Mutations in a minibinder designed against a GH25 family lysozyme

The target is a GH25 family lysozyme from Lactobacillus paragasseri.

Target sequence: MRSTNKRFISALACASAMTALAIADPMGITKTHQVVQAATDNVPARSAGVDVSSWQGTNLTQQAKSGAKFAVVKVSESTNYQNPHAQGQINNAEQNNMMPMGYHYAHFGADSNRAVQEGNYAVNSAQQAGLPQGSYLAADWEQDAHNNTNGGREASANAITSFMDTVHNGGYNPMLYSSEWLLRAKVDTNKVTQKYPNSLWVASYKTMGRQDQPDYNYFPSMNNVAIWQYTQNWRGQN

Starting binder sequence: MPLFSNGSNRDSDFDPDLSDRDRLRRFLARGDPETLGLDPDDDDAFDRYIDRLLDDDDFDIEDVIYGRR

Folding the sequences together gives this model.
């Protein structure tokens, strides 16, 4: 591939993604039943968002008015729990021009076979909740009575990538949520991010108290961070 | 994916029947052990810290979780 730019692309290079969609629509009539396309490129860098679970209602208007441009919706946990509000939250995010994403609360620890089972459950739960194909779907991997974070750095990374592989094969873009400390101490995180670069959703807090805006002086000194969860005590005002 | 940030207000990711131990573990687990005065090389440090908090007659979980401390 040489040359300065190619060919053609000429004038229409940036339209190639648009023309690809138009070309992929030569049978537009059969696609009038509307496959929801993930519109992940409509959210500018440094946009703020929220995450929600069954403890929030399905009406996300207040979050949108507070500036949220995306909402990460809990879809599932383990192999036996689905957030009953997930569908409503995903629909409301879309109605409020927020990009919907999903997360799954992990119980698989360092067990790669369990991680595959939970990955399949998360994909099925996301589909039932109406999370569009191609959306981001995170493993929420953190200390809990049911998630063993002491199974070894490499075994934990293997289980996490087994979950992420399952999510990827199910038509979603996988991510890994965890705390900065866990990612440094309990996971071979480089192994995960070598396969899935720019996939980390990292909890790292300036304060445990109320914080409604990020302070980037406290951004975690880590590579591959795509989402920084800067607080767990957000109130949506100030 | 561009860099994003998010705020969370997840007191718990699970139903209100979580034990105080599970609520504390989820709340504290996102912190750095050293900011809690814990040995980072001690794999059971959070569990023992939680045990001490729950055994303290003066402990009030609402002060820790909801910021009234």
């Amino acid at each position: 591939m040489r040359s300065t730019n190619k060919r053609f692309i000429s004038a229409l290079a940036c339209a190639s993604a648009m023309t690809a969609l138009a070309i992929a629509d030569p049978m537009g009539i059969t696609k009038t039943h509307q496959v929801v396309q993930a519109a992940t490129d409509n959210v500018p860098a440094r946009s703020a968002g929220v995450d929600v679970s069954s403890w929030q209602g399905t009406n996300l208007t207040q979050q949108a008015k507070s500036g949220a441009k995306f909402a990460v919706v809990k879809v599932s946990e383990s192999t036996n729990y689905q957030n009953p509000h997930a569908q409503g939250q995903i629909n409301n995010a879309e109605q409020n021009n927020m990009m919907p994403m999903g997360y799954h609360y992990a119980h698989f620890g360092a067990d790669s076979n369990r991680a595959v089972q939970e990955g399949n459950y998360a994909v099925n739960s996301a589909q039932q909740a109406g999370l569009p194909q191609g959306s981001y779907l995170a493993a929420d991997w953190e200390q809990d009575a049911h998630n063993n974070t002491n199974g070894g750095r490499e075994a934990s990374a293997n289980a996490i990538t087994s979950f992420m592989d399952t999510v990827h094969n199910g038509g979603y873009n996988p991510m890994l949520y965890s705390s900065e400390w866990l990612l440094r101490a309990k996971v071979d995180t480089n192994k995960v991010t070598q396969k899935y670069p720019n996939s980390l959703w990292v909890a790292s807090y300036k304060t445990m108290g109320r914080q409604d805006q990020p302070d980037y002086n406290y951004f975690p000194s880590m590579n591959n961070v795509a989402i920084w969860q800067y607080t767990q005590n957000w109130r949506g005002q100030n | 994916m561009p860099l994003f940030s998010n705020g969370s207000n997840r007191d718990s990711d699970f139903d209100p029947d979580l034990s105080d131990r599970d609520r504390l573990r989820r709340f504290l687990a996102r912190g750095d052990p050293e900011t809690l005065g814990l040995d980072p090389d001690d794999d059971d440090a959070f569990d023992r810290y939680i045990d001490r908090l729950l055994d303290d007659d003066d402990f009030d979980i609402e002060d820790v979780i909801y910021g009234r401390r």

All structures and binding effects described here are predicted by computation, and none has been measured.

1. The first design introduces S8H and P33Y into the starting binder and is a poorer predicted binder. In the parent sequence, loop residue S8 hydrogen-bonds to the target's D51 and lies against its Q229 and Q232, while P33, in another loop, rests on the target's W181. The mutant cannot be placed reliably, so its contacts are unknown. Either larger ring could crowd its site, but the two effects cannot be separated. The starting binder remains the parent sequence.

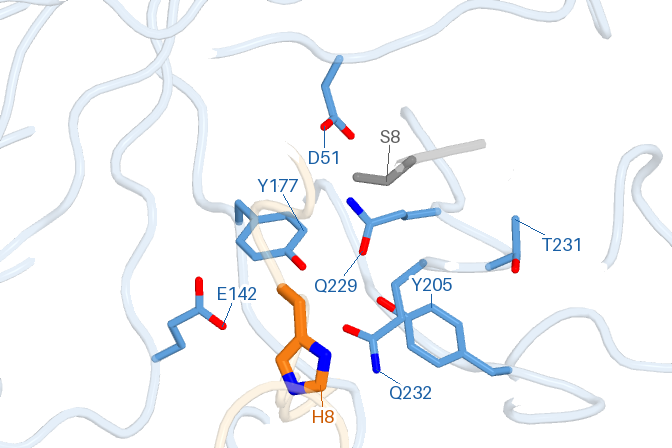
S8H near target D51, Q229 and Q232, with the variant laid onto the earlier pose, the old side chain in gray, the new one in orange and target residues in blue. The close-ups each come from a single predicted structure, whose polar contacts are dashed; the discussion ignores those that don't recur across predictions.

2. Combining N6I with F14R gives a much better predicted binder. N6, in the binder's N-terminal strand, hydrogen-bonds to target D51 and W201 and pairs its backbone with W228 and Y230. I6 instead pairs with target G49 and D51 and lies against Y230, T231 and W234, whose aromatic rings suit a nonpolar side chain. In the following loop, F14 touches target E77 and Y81, whereas R14 rests on W55. The pose shifts and the binder's P2 now pairs with target R46, suggesting that the strand has slipped into a new register. Neither mutation can be credited alone, and both enter the parent sequence.

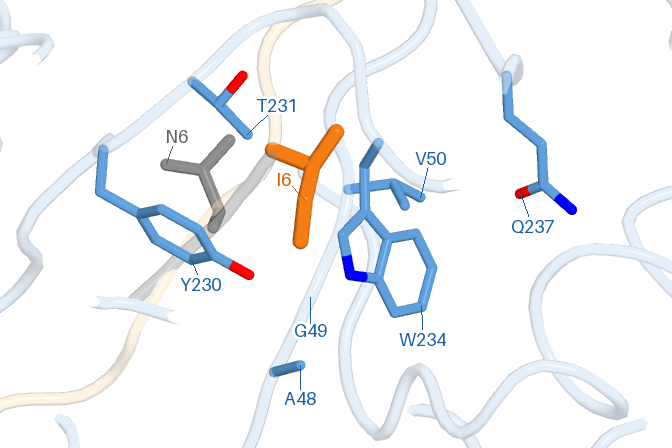
N6I with target G49, Y230, T231 and W234.

3. S8N together with R30H is predicted to be very harmful. N8 retains the serine's hydrogen bonds to target D51 and adds contact with Q56. In the binder's first helix, R30 forms a salt bridge with target E142 and a hydrogen bond with Q232. H30 hydrogen-bonds to E142 and Y177, but the shorter, largely neutral histidine loses the salt bridge and the link to Q232. The binder's R10 also loses its salt bridge to target D51. Weaker charge pairing is a plausible cause, and the parent sequence is kept.

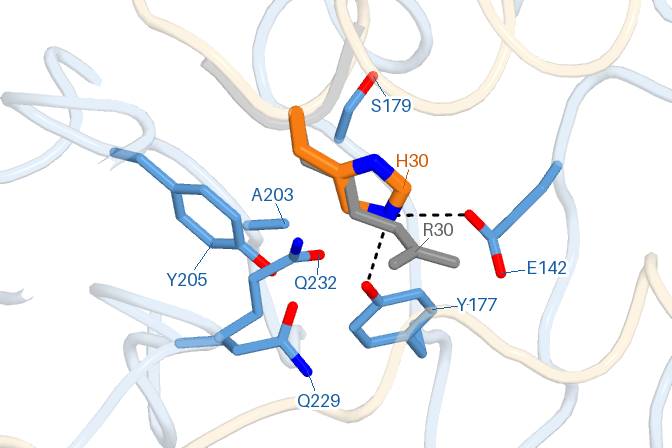
R30H with target E142, Y177, Y205 and Q232.

4. The design carrying R10T and L18Y is a much poorer predicted binder. The binder's loop residue R10 reaches an acidic cluster formed by target D51, D140 and E142, whereas the short, uncharged T10 only touches W55. L18, also in a loop, lies along target D144, A145 and H146; Y18 leaves A145 but adds a hydrogen bond to D144. The lost salt bridges seem the likelier cause, and neither mutation is retained.

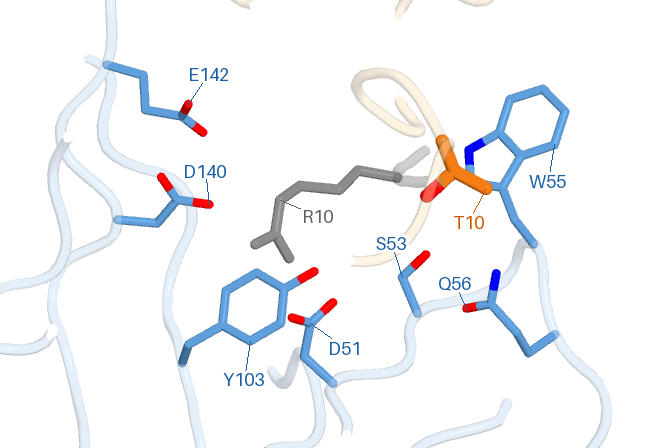
R10T with target D51, W55, D140 and E142.

5. N9F and R30Y are jointly predicted to be strongly harmful. In the parent sequence, loop residue N9 rests on target W55 and bonds through its backbone to Q56, while R30 pairs with target E142. No dependable pose emerges for the mutant. Tyrosine cannot supply the positive charge, which fits the result with histidine, although the phenylalanine may also contribute. The parent sequence stands.

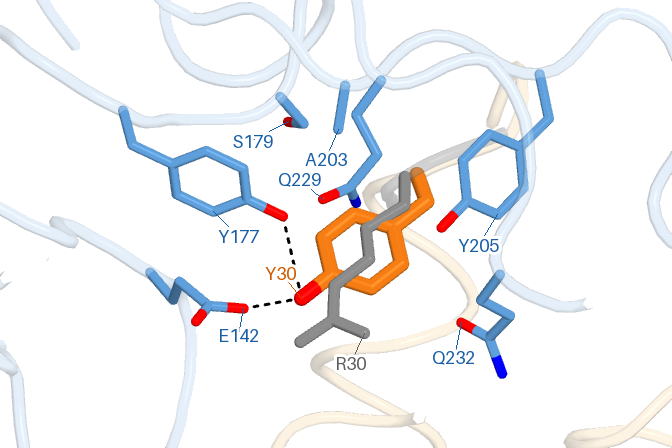
R30Y with target E142, Y177, Y205 and Q232.

6. With D11S and F46I, the design is a far poorer predicted binder. The binder's loop residue D11 makes a salt bridge with target K74 and hydrogen bonds with S53, S54 and Y81. Its F46, in the second helix, contacts target W181. Serine lacks the charge to pair with K74, and a branched isoleucine may fit W181 less well, but the mutant's placement is too uncertain to check either idea. Both mutations are dropped.

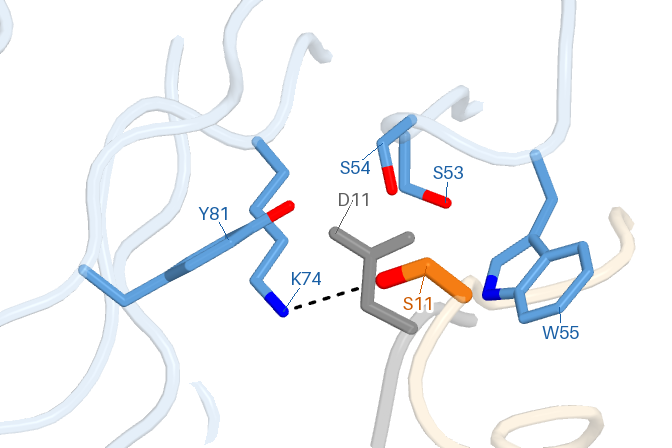
D11S with target S53, S54, K74 and Y81.

7. The pair D22M and T35Y is predicted to be highly harmful. D22, in the binder's first helix, touches target A145, and loop residue T35 only grazes target K206 and Y218. The mutant has no trustworthy pose, and these modest original contacts do not explain so large a loss. The parent sequence is unchanged.

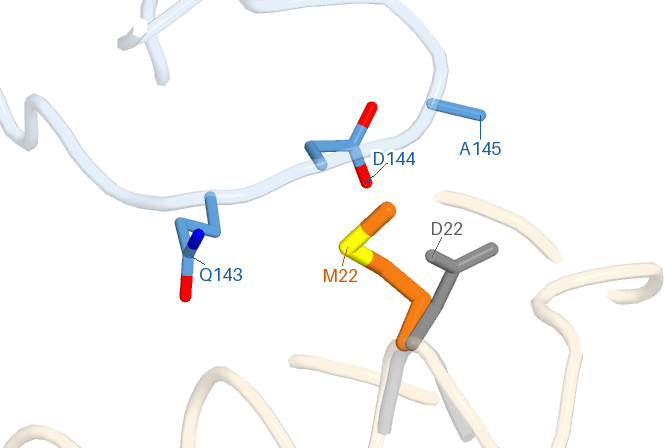
D22M with target Q143, D144 and A145.

8. Introducing F46M and V64T yields a better predicted binder. The binder's M46 contacts target W181 just as F46 does, and its flexible, unbranched side chain may adapt well to the indole ring. Position 64, in the third helix, has no persistent target contact as either valine or threonine. Elsewhere, binder D17 gains contact with target H146, and binder E34 pairs with R184 while approaching the like-charged E180. The contacts offer no clear cause for the gain. Both mutations are carried forward.

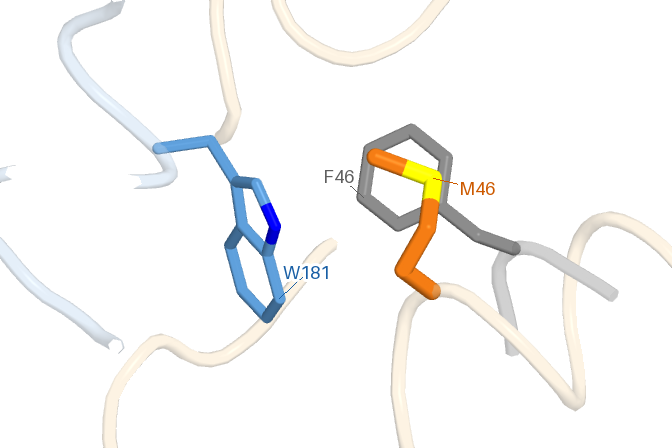
F46M with target W181.

9. G31I and D32N, in the loop after the binder's first helix, are together predicted to be helpful. G31 scarcely reaches target Y205 and M208, whereas I31 sets a hydrophobic side chain against both. D32 sits close to the like-charged target E180. Neutral N32 removes this repulsion, keeps the backbone pairing with Y205, and adds hydrogen bonds to S204 and the backbone of Y218. Either change could account for the improvement, and both join the parent sequence.

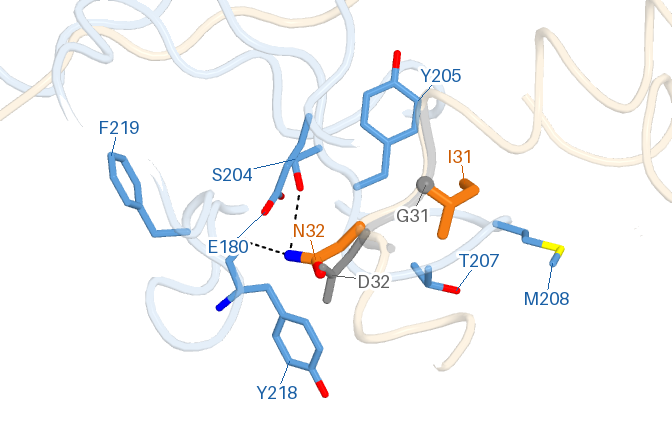
G31I and D32N with target E180, S204, Y205, M208 and Y218.

10. Mutating the first helix with R26E and R30A produces a much poorer predicted binder. Both binder arginines form salt bridges with target E142, and R26 also hydrogen-bonds to Y105 and the backbone of Q143. E26 loses these bonds and brings a negative charge near target D144. A30 keeps its contact with target Y205 but reaches neither E142 nor Q232, and the pose shifts. This acidic surface appears to favor positive partners, so the parent sequence keeps its arginines.

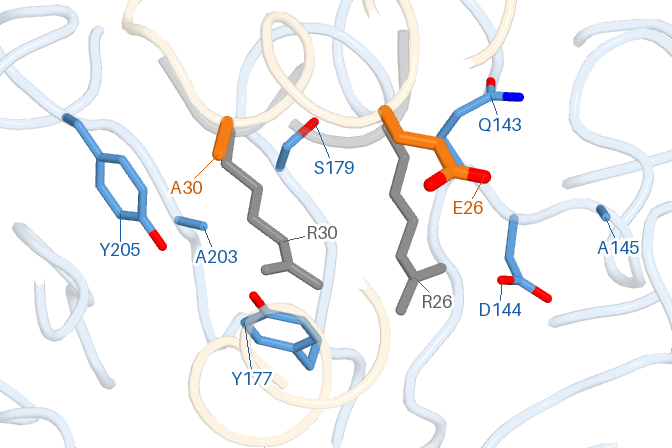
R26E and R30A with target Q143, D144, A203 and Y205.

11. The combination of F4K and R26L is predicted to be harmful. The binder's strand residue F4 lies among target R46, P214, Y216, W228 and Y230. K4 preserves the backbone pairing with target S47 and G49 but loses P214, Y216 and W228, a nonpolar surface better suited to a ring than to a charge. L26 touches target E142 without the arginine's salt bridge or hydrogen bonds. Both losses may matter, and neither mutation is kept.

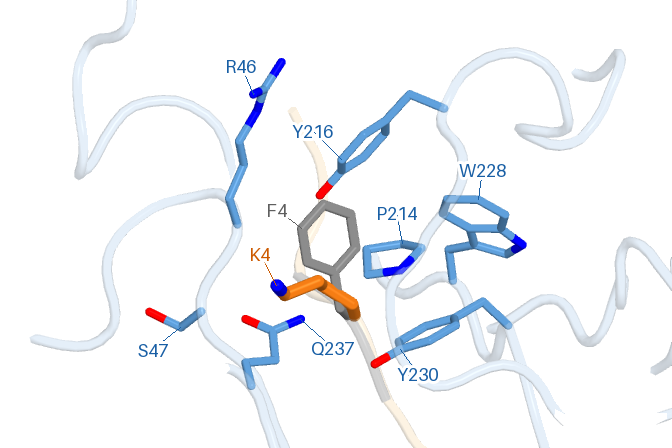
F4K with target R46, P214, Y216, W228 and Y230.

12. S8Q with E34H is predicted to be harmless, though no improvement. The binder's Q8 gives up some of the serine's contact with target D51, but still bonds to its backbone and now touches Q56. Loop position 34 is marginal in both forms, brushing target S221 as glutamate and Y218 as histidine. The tolerance of glutamine suggests that R30H, more than S8N, caused the loss in design 3. The parent sequence is retained.

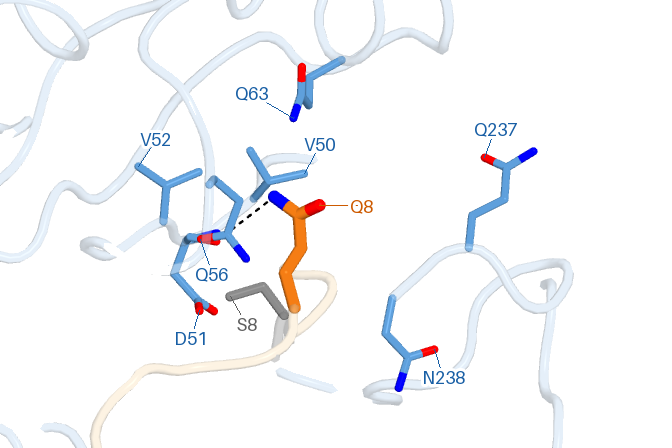
S8Q with target D51 and Q56.

13. The design with P2F and A29D is a better predicted binder. Just before the binder's strand, F2 keeps the proline's backbone pairing with target R46 and its contacts with Y216 and F219, and now also lies against R46 and W228. The larger ring plausibly fills this aromatic patch more fully. In the first helix, D29 retains the alanine's backbone bond to target S179 and contact with W181, and adds L182. Their separate contributions are unknown, and both enter the parent sequence.

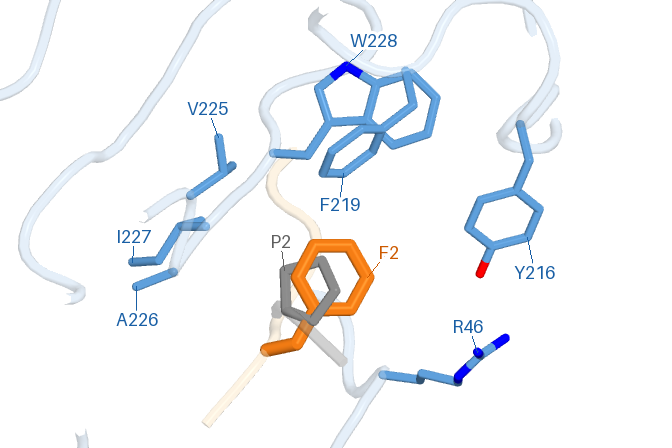
P2F with target R46, Y216, F219 and W228.

14. I6D paired with R10N gives a poorer predicted binder. The charged D6 still touches target W234 but loses the isoleucine's contacts with Y230 and T231 and its backbone pairing with G49. The neighboring binder residue S5 also loses its pairing with target Y230. N10 hydrogen-bonds to target Y205 in place of the arginine's salt bridges to D51, D140 and E142. A loosened strand and lost charge pairing could each be responsible, and the parent sequence stays.

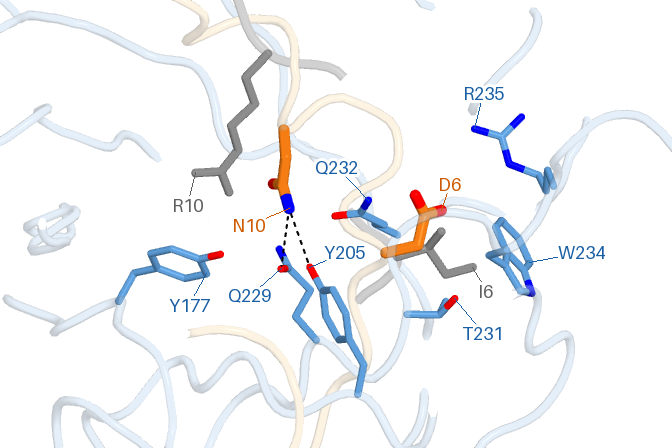
I6D and R10N with target Y177, Y205, Y230's neighbors Q229 and T231, and W234, with the old binder laid onto the new pose.

15. R10V and L28A are predicted to be harmful in combination. The binder's V10 abandons the target's acidic cluster and only skims W55 and Q56. In the first helix, L28 contacts target M208, whereas the smaller A28 makes no lasting contact. Binder R26 gains salt bridges to target D140 and E142, apparently without making up the loss. Every replacement of R10 accompanies a poorer prediction, although each comes with a second mutation. This pair is also discarded.

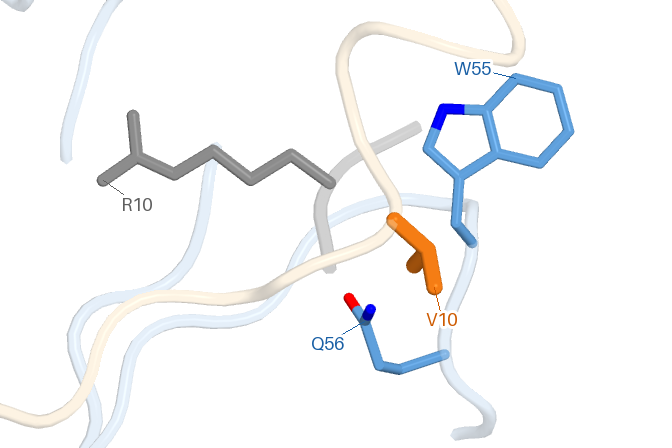
R10V with target W55 and Q56, with the old binder laid onto the new pose.

The best design overall is design 13, which carries P2F, N6I, F14R, A29D, G31I, D32N, F46M and V64T. It is a much better predicted binder than the starting sequence, and its interface is modelled with confidence.

Final binder sequence: MFLFSIGSNRDSDRDPDLSDRDRLRRFLDRINPETLGLDPDDDDAMDRYIDRLLDDDDFDIEDTIYGRR

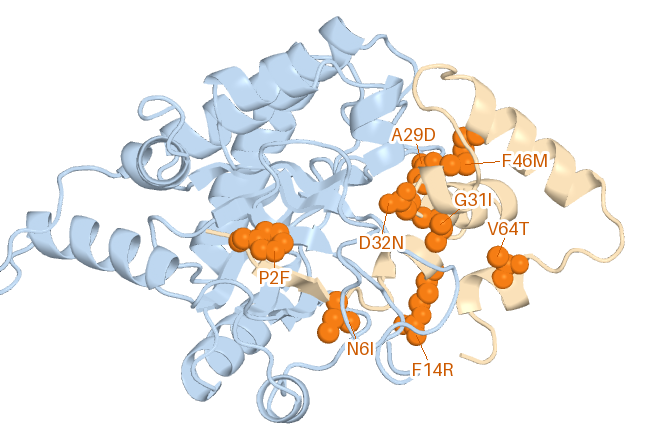
The whole final complex, with the target in pale blue, the binder in pale orange and the side chains that differ from the start as orange spheres.

The predictions favor a binder whose N-terminal strand pairs with the target's backbone along R46 to G49 and A226 to Y230. Aromatic side chains at binder positions 2 and 4 suit the surface around target Y216 and W228, and a nonpolar one at position 6 suits Y230 and W234. The target's acidic center calls for long, positive side chains: binder R10 for D51, D140 and E142, and R26 and R30 for E142 and nearby residues. Binder D11 supplies the negative partner for target K74. Farther along, the predictions favor hydrophobic residues at binder positions 28 and 31 against target M208 and Y205, a neutral hydrogen-bonding residue at 32 beside target E180, and methionine at 46 against target W181. They disfavor replacing those arginines or D11, putting a charge at binder position 4 or 6, and placing acidic residues close to the target's own. Because the mutations come in pairs, each of these preferences remains an inference.